# Reading a nanobody interface through its side chains

The starting design is a 121-residue nanobody modelled against a MIP18 family-like domain-containing protein from the Bacteroidota/Chlorobiota group.

Target sequence: MAKIDQLNETEQDILEIIKTVPDPEVSVNIVDLGLIYEVDHNEEDKQIHVIMTLSARGCPVGDTILQHVQTVVSNMYPGFHVDVDLVWEPQWTPELITEDGRAQLDGGF

Starting design: EVQLVESGGRLVRTGGSLRLSCAASGFTFSNVIMGWFRQAPGKEREVVAAILVSSSPTWHADFVKGRFTISRDNAKNTVYLQMNSLKPEDTAVYYCAAFDLGRSPDGYTYWGQGTQVTVSS

Numbering runs sequentially along each chain and follows no antibody scheme. All three binding loops (CDRs) meet a mostly helical face of the target. I33 in CDR1 touches target M76, CDR2 spans target D13 to T20 and M76 to P78, and CDR3 lies against target T20, T71, V72 and N75. The framework adds contacts, including a salt bridge from D62 to target K46.

Every structure and change in binding here comes from computation, not experiment.

## 1. W to Q at position 59

Upon replacing W with Q at position 59 in CDR2, the complex is predicted to form less readily. W59 rests against target M76, Y77 and P78, whereas the smaller, polar Q misses P78. Binder P105 picks up target H68, but the start remains the running best.

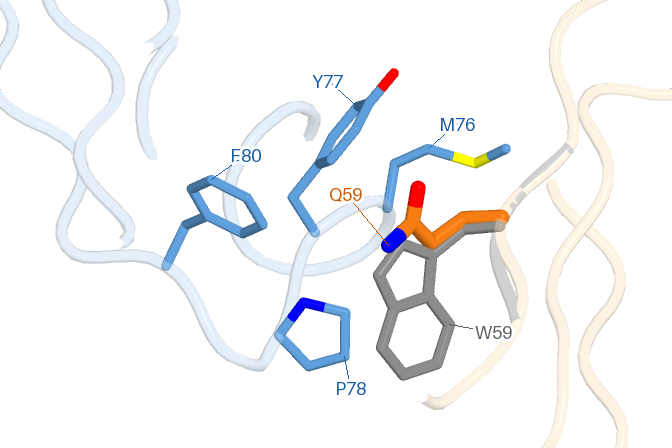
W to Q at position 59 near target M76, Y77, P78 and F80, with the old side chain gray, the new one orange and target residues blue. Dashes in these pictures mark polar contacts in a single prediction; the text counts only contacts that most of the models share.

## 2. S to L at position 104

The mutant with S to L at position 104 is a stronger predicted binder than the running best. This CDR3 serine has no lasting target contact, while L reaches target H68, plausibly covering part of its ring. The replacement is carried forward.

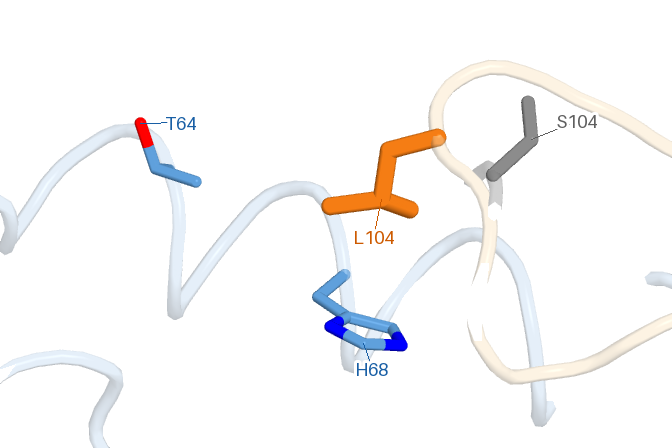
S to L at position 104, with target T64 and H68.

## 3. L to W at position 52

With L to W at position 52, the binder is predicted to fall far short of the running best. L52 in CDR2 nestles against target I17 and T20. The mutant cannot be placed reliably, suggesting that W is too bulky here.

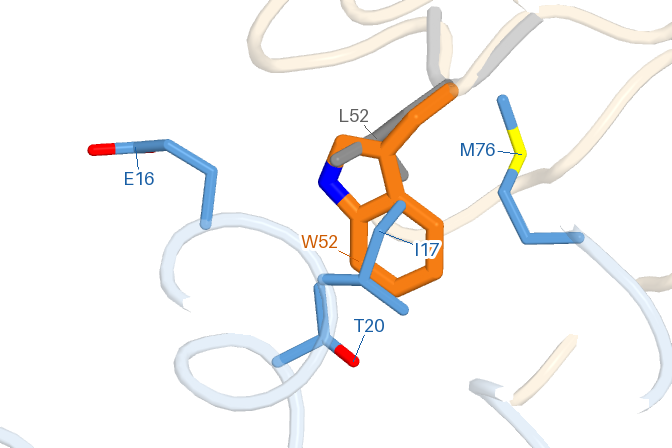
L to W at position 52, overlaid on the earlier pose, with target E16, I17, T20 and M76.

## 4. I to T at position 33, S to G at position 55

This mutant combines I to T at position 33 with S to G at position 55, and its predicted binding is far looser. I33 touches target M76, and S55 hydrogen-bonds to target E16. No dependable pose emerges, and either replacement could be responsible.

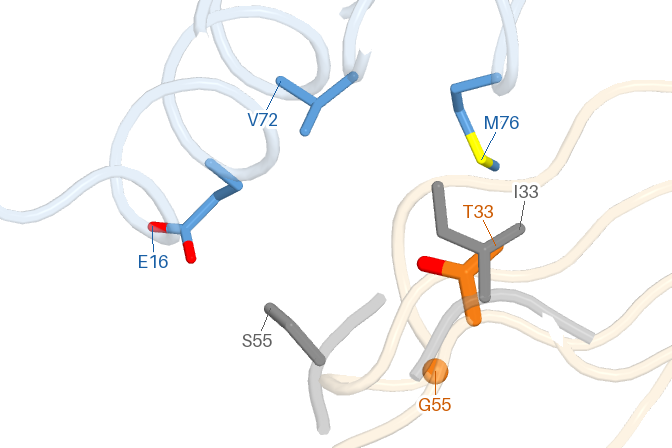
I to T at position 33 and S to G at position 55, overlaid on the earlier pose, with target E16, V72 and M76.

## 5. W to G at position 59

The binder bearing W to G at position 59 is expected to stick far worse than the running best. G removes the whole side chain that covers target M76, Y77 and P78, which probably explains why no convincing pose is found.

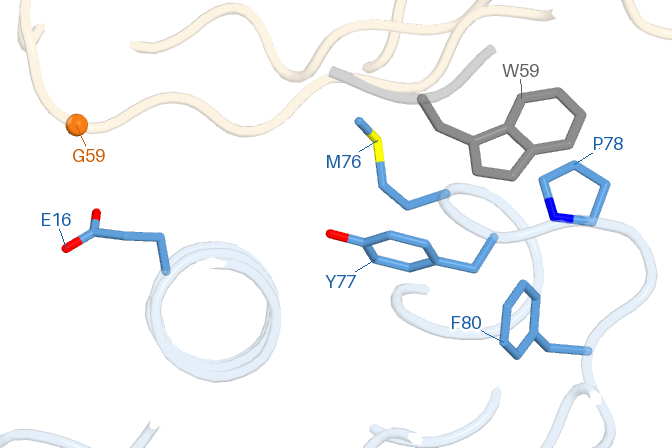
W to G at position 59, overlaid on the earlier pose, with target M76, Y77 and P78.

## 6. L to Y at position 101

Upon replacing L with Y at position 101, the modelled complex forms far less readily. L101 in CDR3 bridges target T20 and V72. The mutant's placement is uncertain, and a larger, rigid ring may suit this spot poorly.

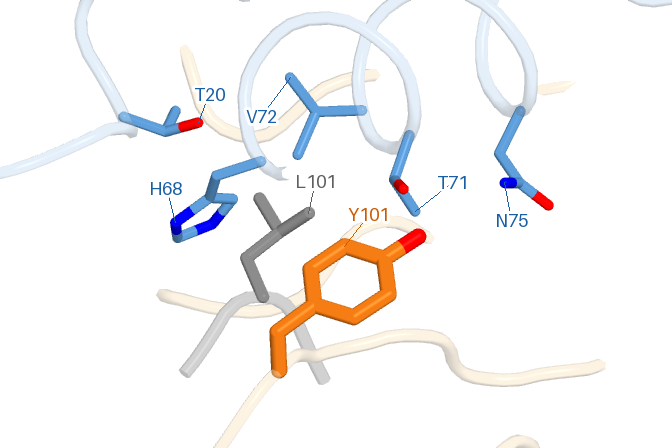
L to Y at position 101, overlaid on the earlier pose, with target T20, H68 and V72.

## 7. A to Y at position 50

The mutant with A to Y at position 50 is a far weaker predicted binder. The methyl group of A50 in CDR2 already touches target M76, so a ring probably crowds it. The mutant has no trustworthy pose.

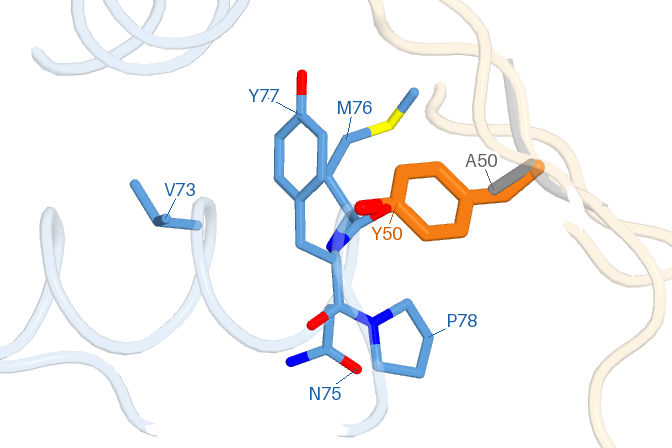
A to Y at position 50, overlaid on the earlier pose, with target N75, M76, Y77 and P78.

## 8. W to V at position 59, L to S at position 104

With W to V at position 59 and L to S at position 104, the binder is predicted to underperform the running best. V59 misses target P78, S104 releases target H68, and framework K65 loses its salt bridge to target E43. Earlier mutants suggest that both replacements contribute.

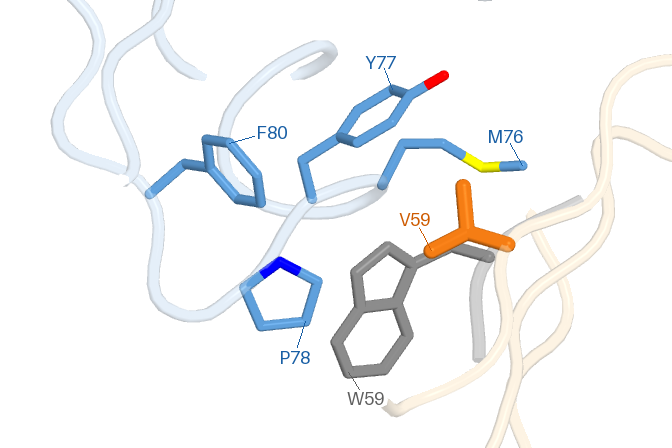
W to V at position 59, with target M76, Y77, P78 and F80.

## 9. S to D at position 55

Here the replacement is S to D at position 55, and predicted binding is looser. A hydrogen bond from CDR2 to target E16 gives way to neighboring negative charges, which probably repel.

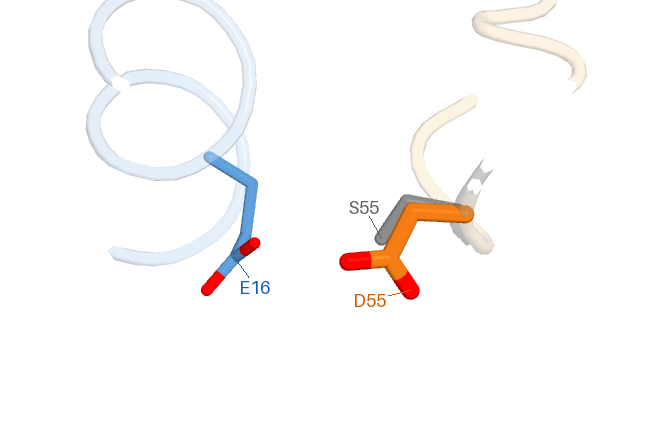
S to D at position 55, with target E16.

## 10. W to L at position 59

The binder bearing W to L at position 59 is expected to stick worse. The pose shifts, taking L59 to target D13 and I17. Framework F37 now meets target M76 and P78, while binder V47, A50 and L52 lose target P78, M76 and T20, respectively. Being hydrophobic is apparently not enough to stand in for W.

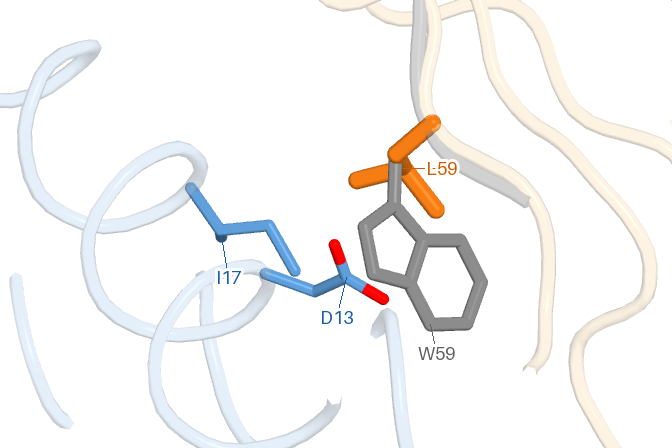
W to L at position 59, with the old binder overlaid on the new pose beside target D13 and I17.

## 11. L to F at position 52

Upon replacing L with F at position 52, the complex is predicted to form far less readily. As with W, no reliable pose appears. The space L fills beside target I17 and T20 seems ill suited to aromatic rings.

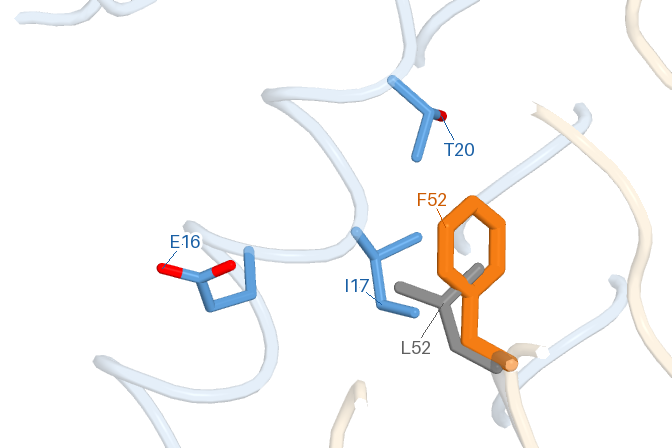
L to F at position 52, overlaid on the earlier pose, with target E16, I17 and T20.

## 12. P to I at position 57, F to L at position 99

The mutant with P to I at position 57 and F to L at position 99 is a stronger predicted binder. In CDR2, I57 keeps proline's contacts with target D13, E16 and I17. In CDR3, L99 retains target N75 but gives up T71 and V72. Target M76 now touches binder L52 instead of A50. These contacts neither explain the gain nor credit one replacement, and both are carried forward.

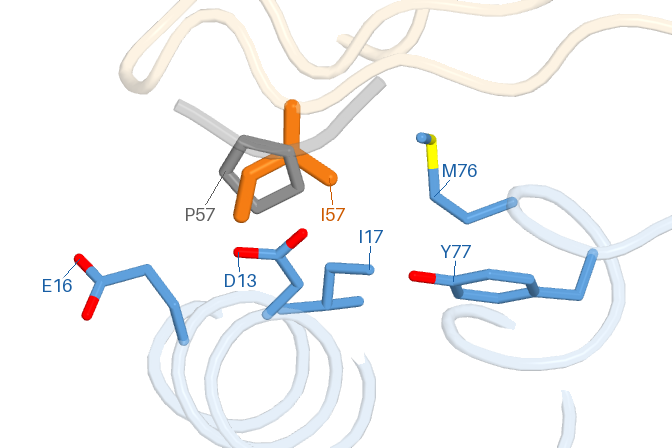
P to I at position 57, with target D13, E16 and I17.

## 13. T to L at position 58

With T to L at position 58, the binder is predicted to trail the running best by a wide margin. Either side chain at this CDR2 position only grazes target M76, so the contacts leave the loss unexplained.

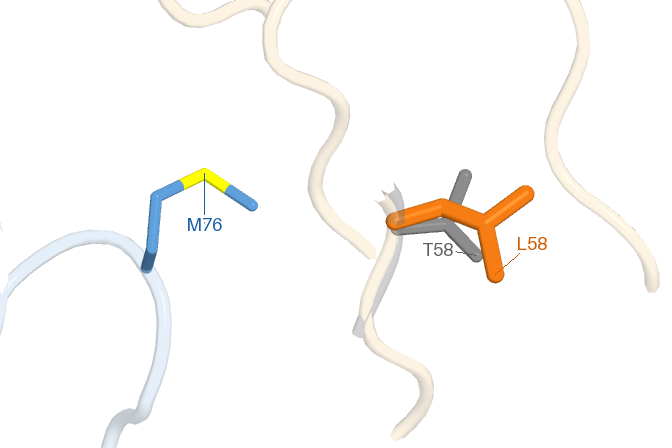
T to L at position 58, with target M76.

## 14. I to V at position 51

This mutant carries I to V at position 51, and its predicted binding is about as tight as that of the running best. Both residues merely brush target M76 from CDR2. The backbone of binder L101 gains a hydrogen bond to target H68, while binder P105 loses target T71. The running best keeps I51.

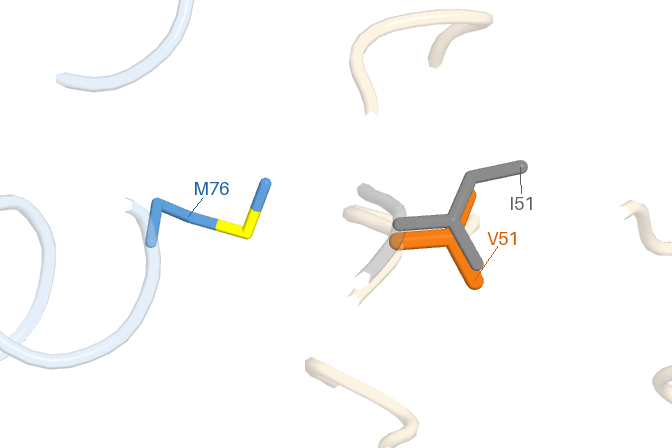
I to V at position 51, with target M76.

## 15. Y to F at position 108

The binder bearing Y to F at position 108 is expected to stick worse. In CDR3, F leans on target N75, which Y hardly reaches. The missing hydroxyl may matter, but the contacts do not show how.

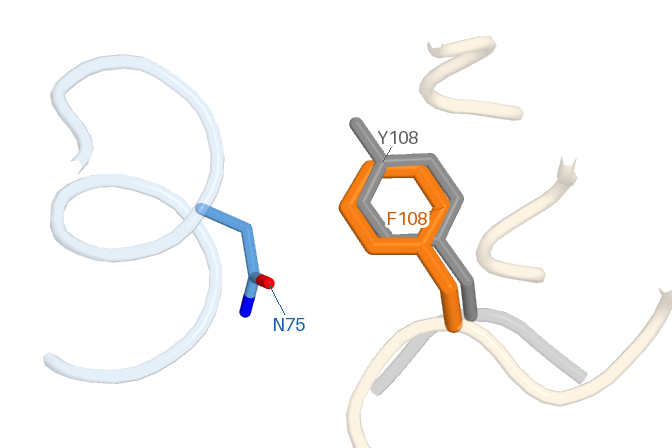
Y to F at position 108, with target N75.

## 16. L to Y at position 101, P to T at position 105

Upon replacing L with Y at position 101 and P with T at position 105, the modelled complex forms far less readily. Y101 keeps target T20 and V72 and adds a backbone hydrogen bond to target H68. Nearby in CDR3, P105 sits against target H68 and T71, whereas T105 only skims T71. Y101 fares poorly alone in mutant 6, so the lost proline need not be the cause.

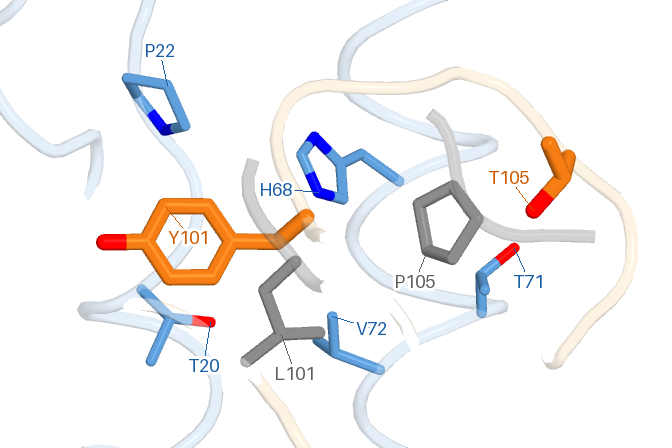
L to Y at position 101 and P to T at position 105, with target T20, H68, T71 and V72.

## 17. S to G at position 56

The mutant with S to G at position 56 is a stronger predicted binder. Neither residue holds a steady target contact, so the effect may be indirect, perhaps through glycine easing a turn in CDR2. The replacement is carried forward.

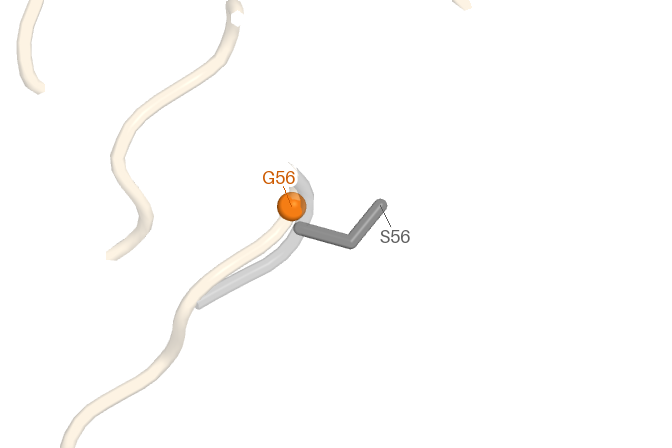
S to G at position 56, with no target residue close enough to draw.

## 18. L to D at positions 52 and 99

With L to D at both positions 52 and 99, the binder is predicted to greatly underperform the running best. D52 keeps target I17 but loses T20 and M76. D99 trades packing for a hydrogen bond with target N75, which binder Y108 also engages. The new bonds probably cannot repay the cost of putting charges where hydrophobic side chains fit.

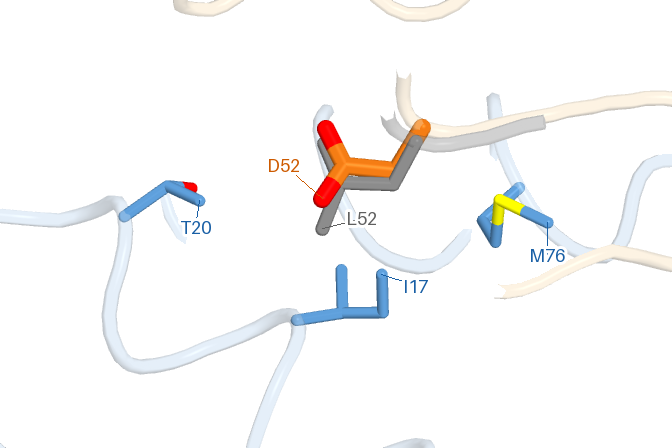
L to D at position 52, with target I17, T20 and M76.

## What this target wants

The best design overall carries S to G at position 56, P to I at position 57, F to L at position 99 and S to L at position 104. It is predicted to bind far better than the start, with a confidently modelled interface.

Final design: EVQLVESGGRLVRTGGSLRLSCAASGFTFSNVIMGWFRQAPGKEREVVAAILVSSGITWHADFVKGRFTISRDNAKNTVYLQMNSLKPEDTAVYYCAALDLGRLPDGYTYWGQGTQVTVSS

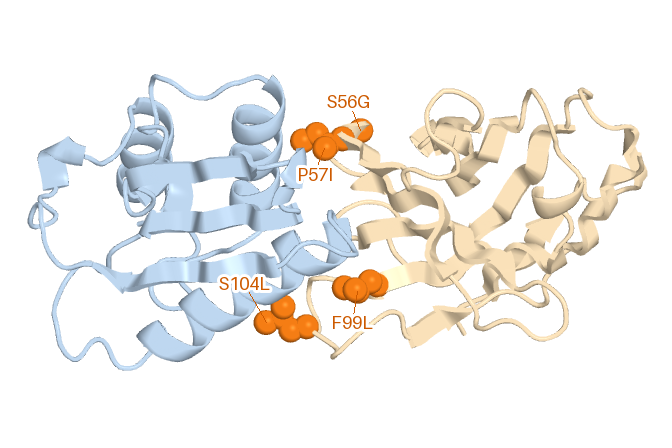
The final complex, with the target pale blue, the binder pale orange and side chains that differ from the start as orange spheres.

The predictions favor a largely hydrophobic interface of carefully sized side chains. Binder position 59 calls for the broad ring of W across target M76, Y77 and P78. Positions 52 and 101 prefer L, around target I17, T20 and V72, and L104 extends coverage to target H68. Binder I33 and V47 add further packing, while D62 and K65 form salt bridges with target K46 and E43, respectively.

Elsewhere in the binder, the predictions favor I57 and L99 as a pair, along with G56, T58 and Y108, although contacts do not explain these preferences. They argue against shrinking W59, placing aromatic rings at positions 50, 52 or 101, introducing D at positions 52 and 99 together, or setting a negative charge at position 55 beside target E16.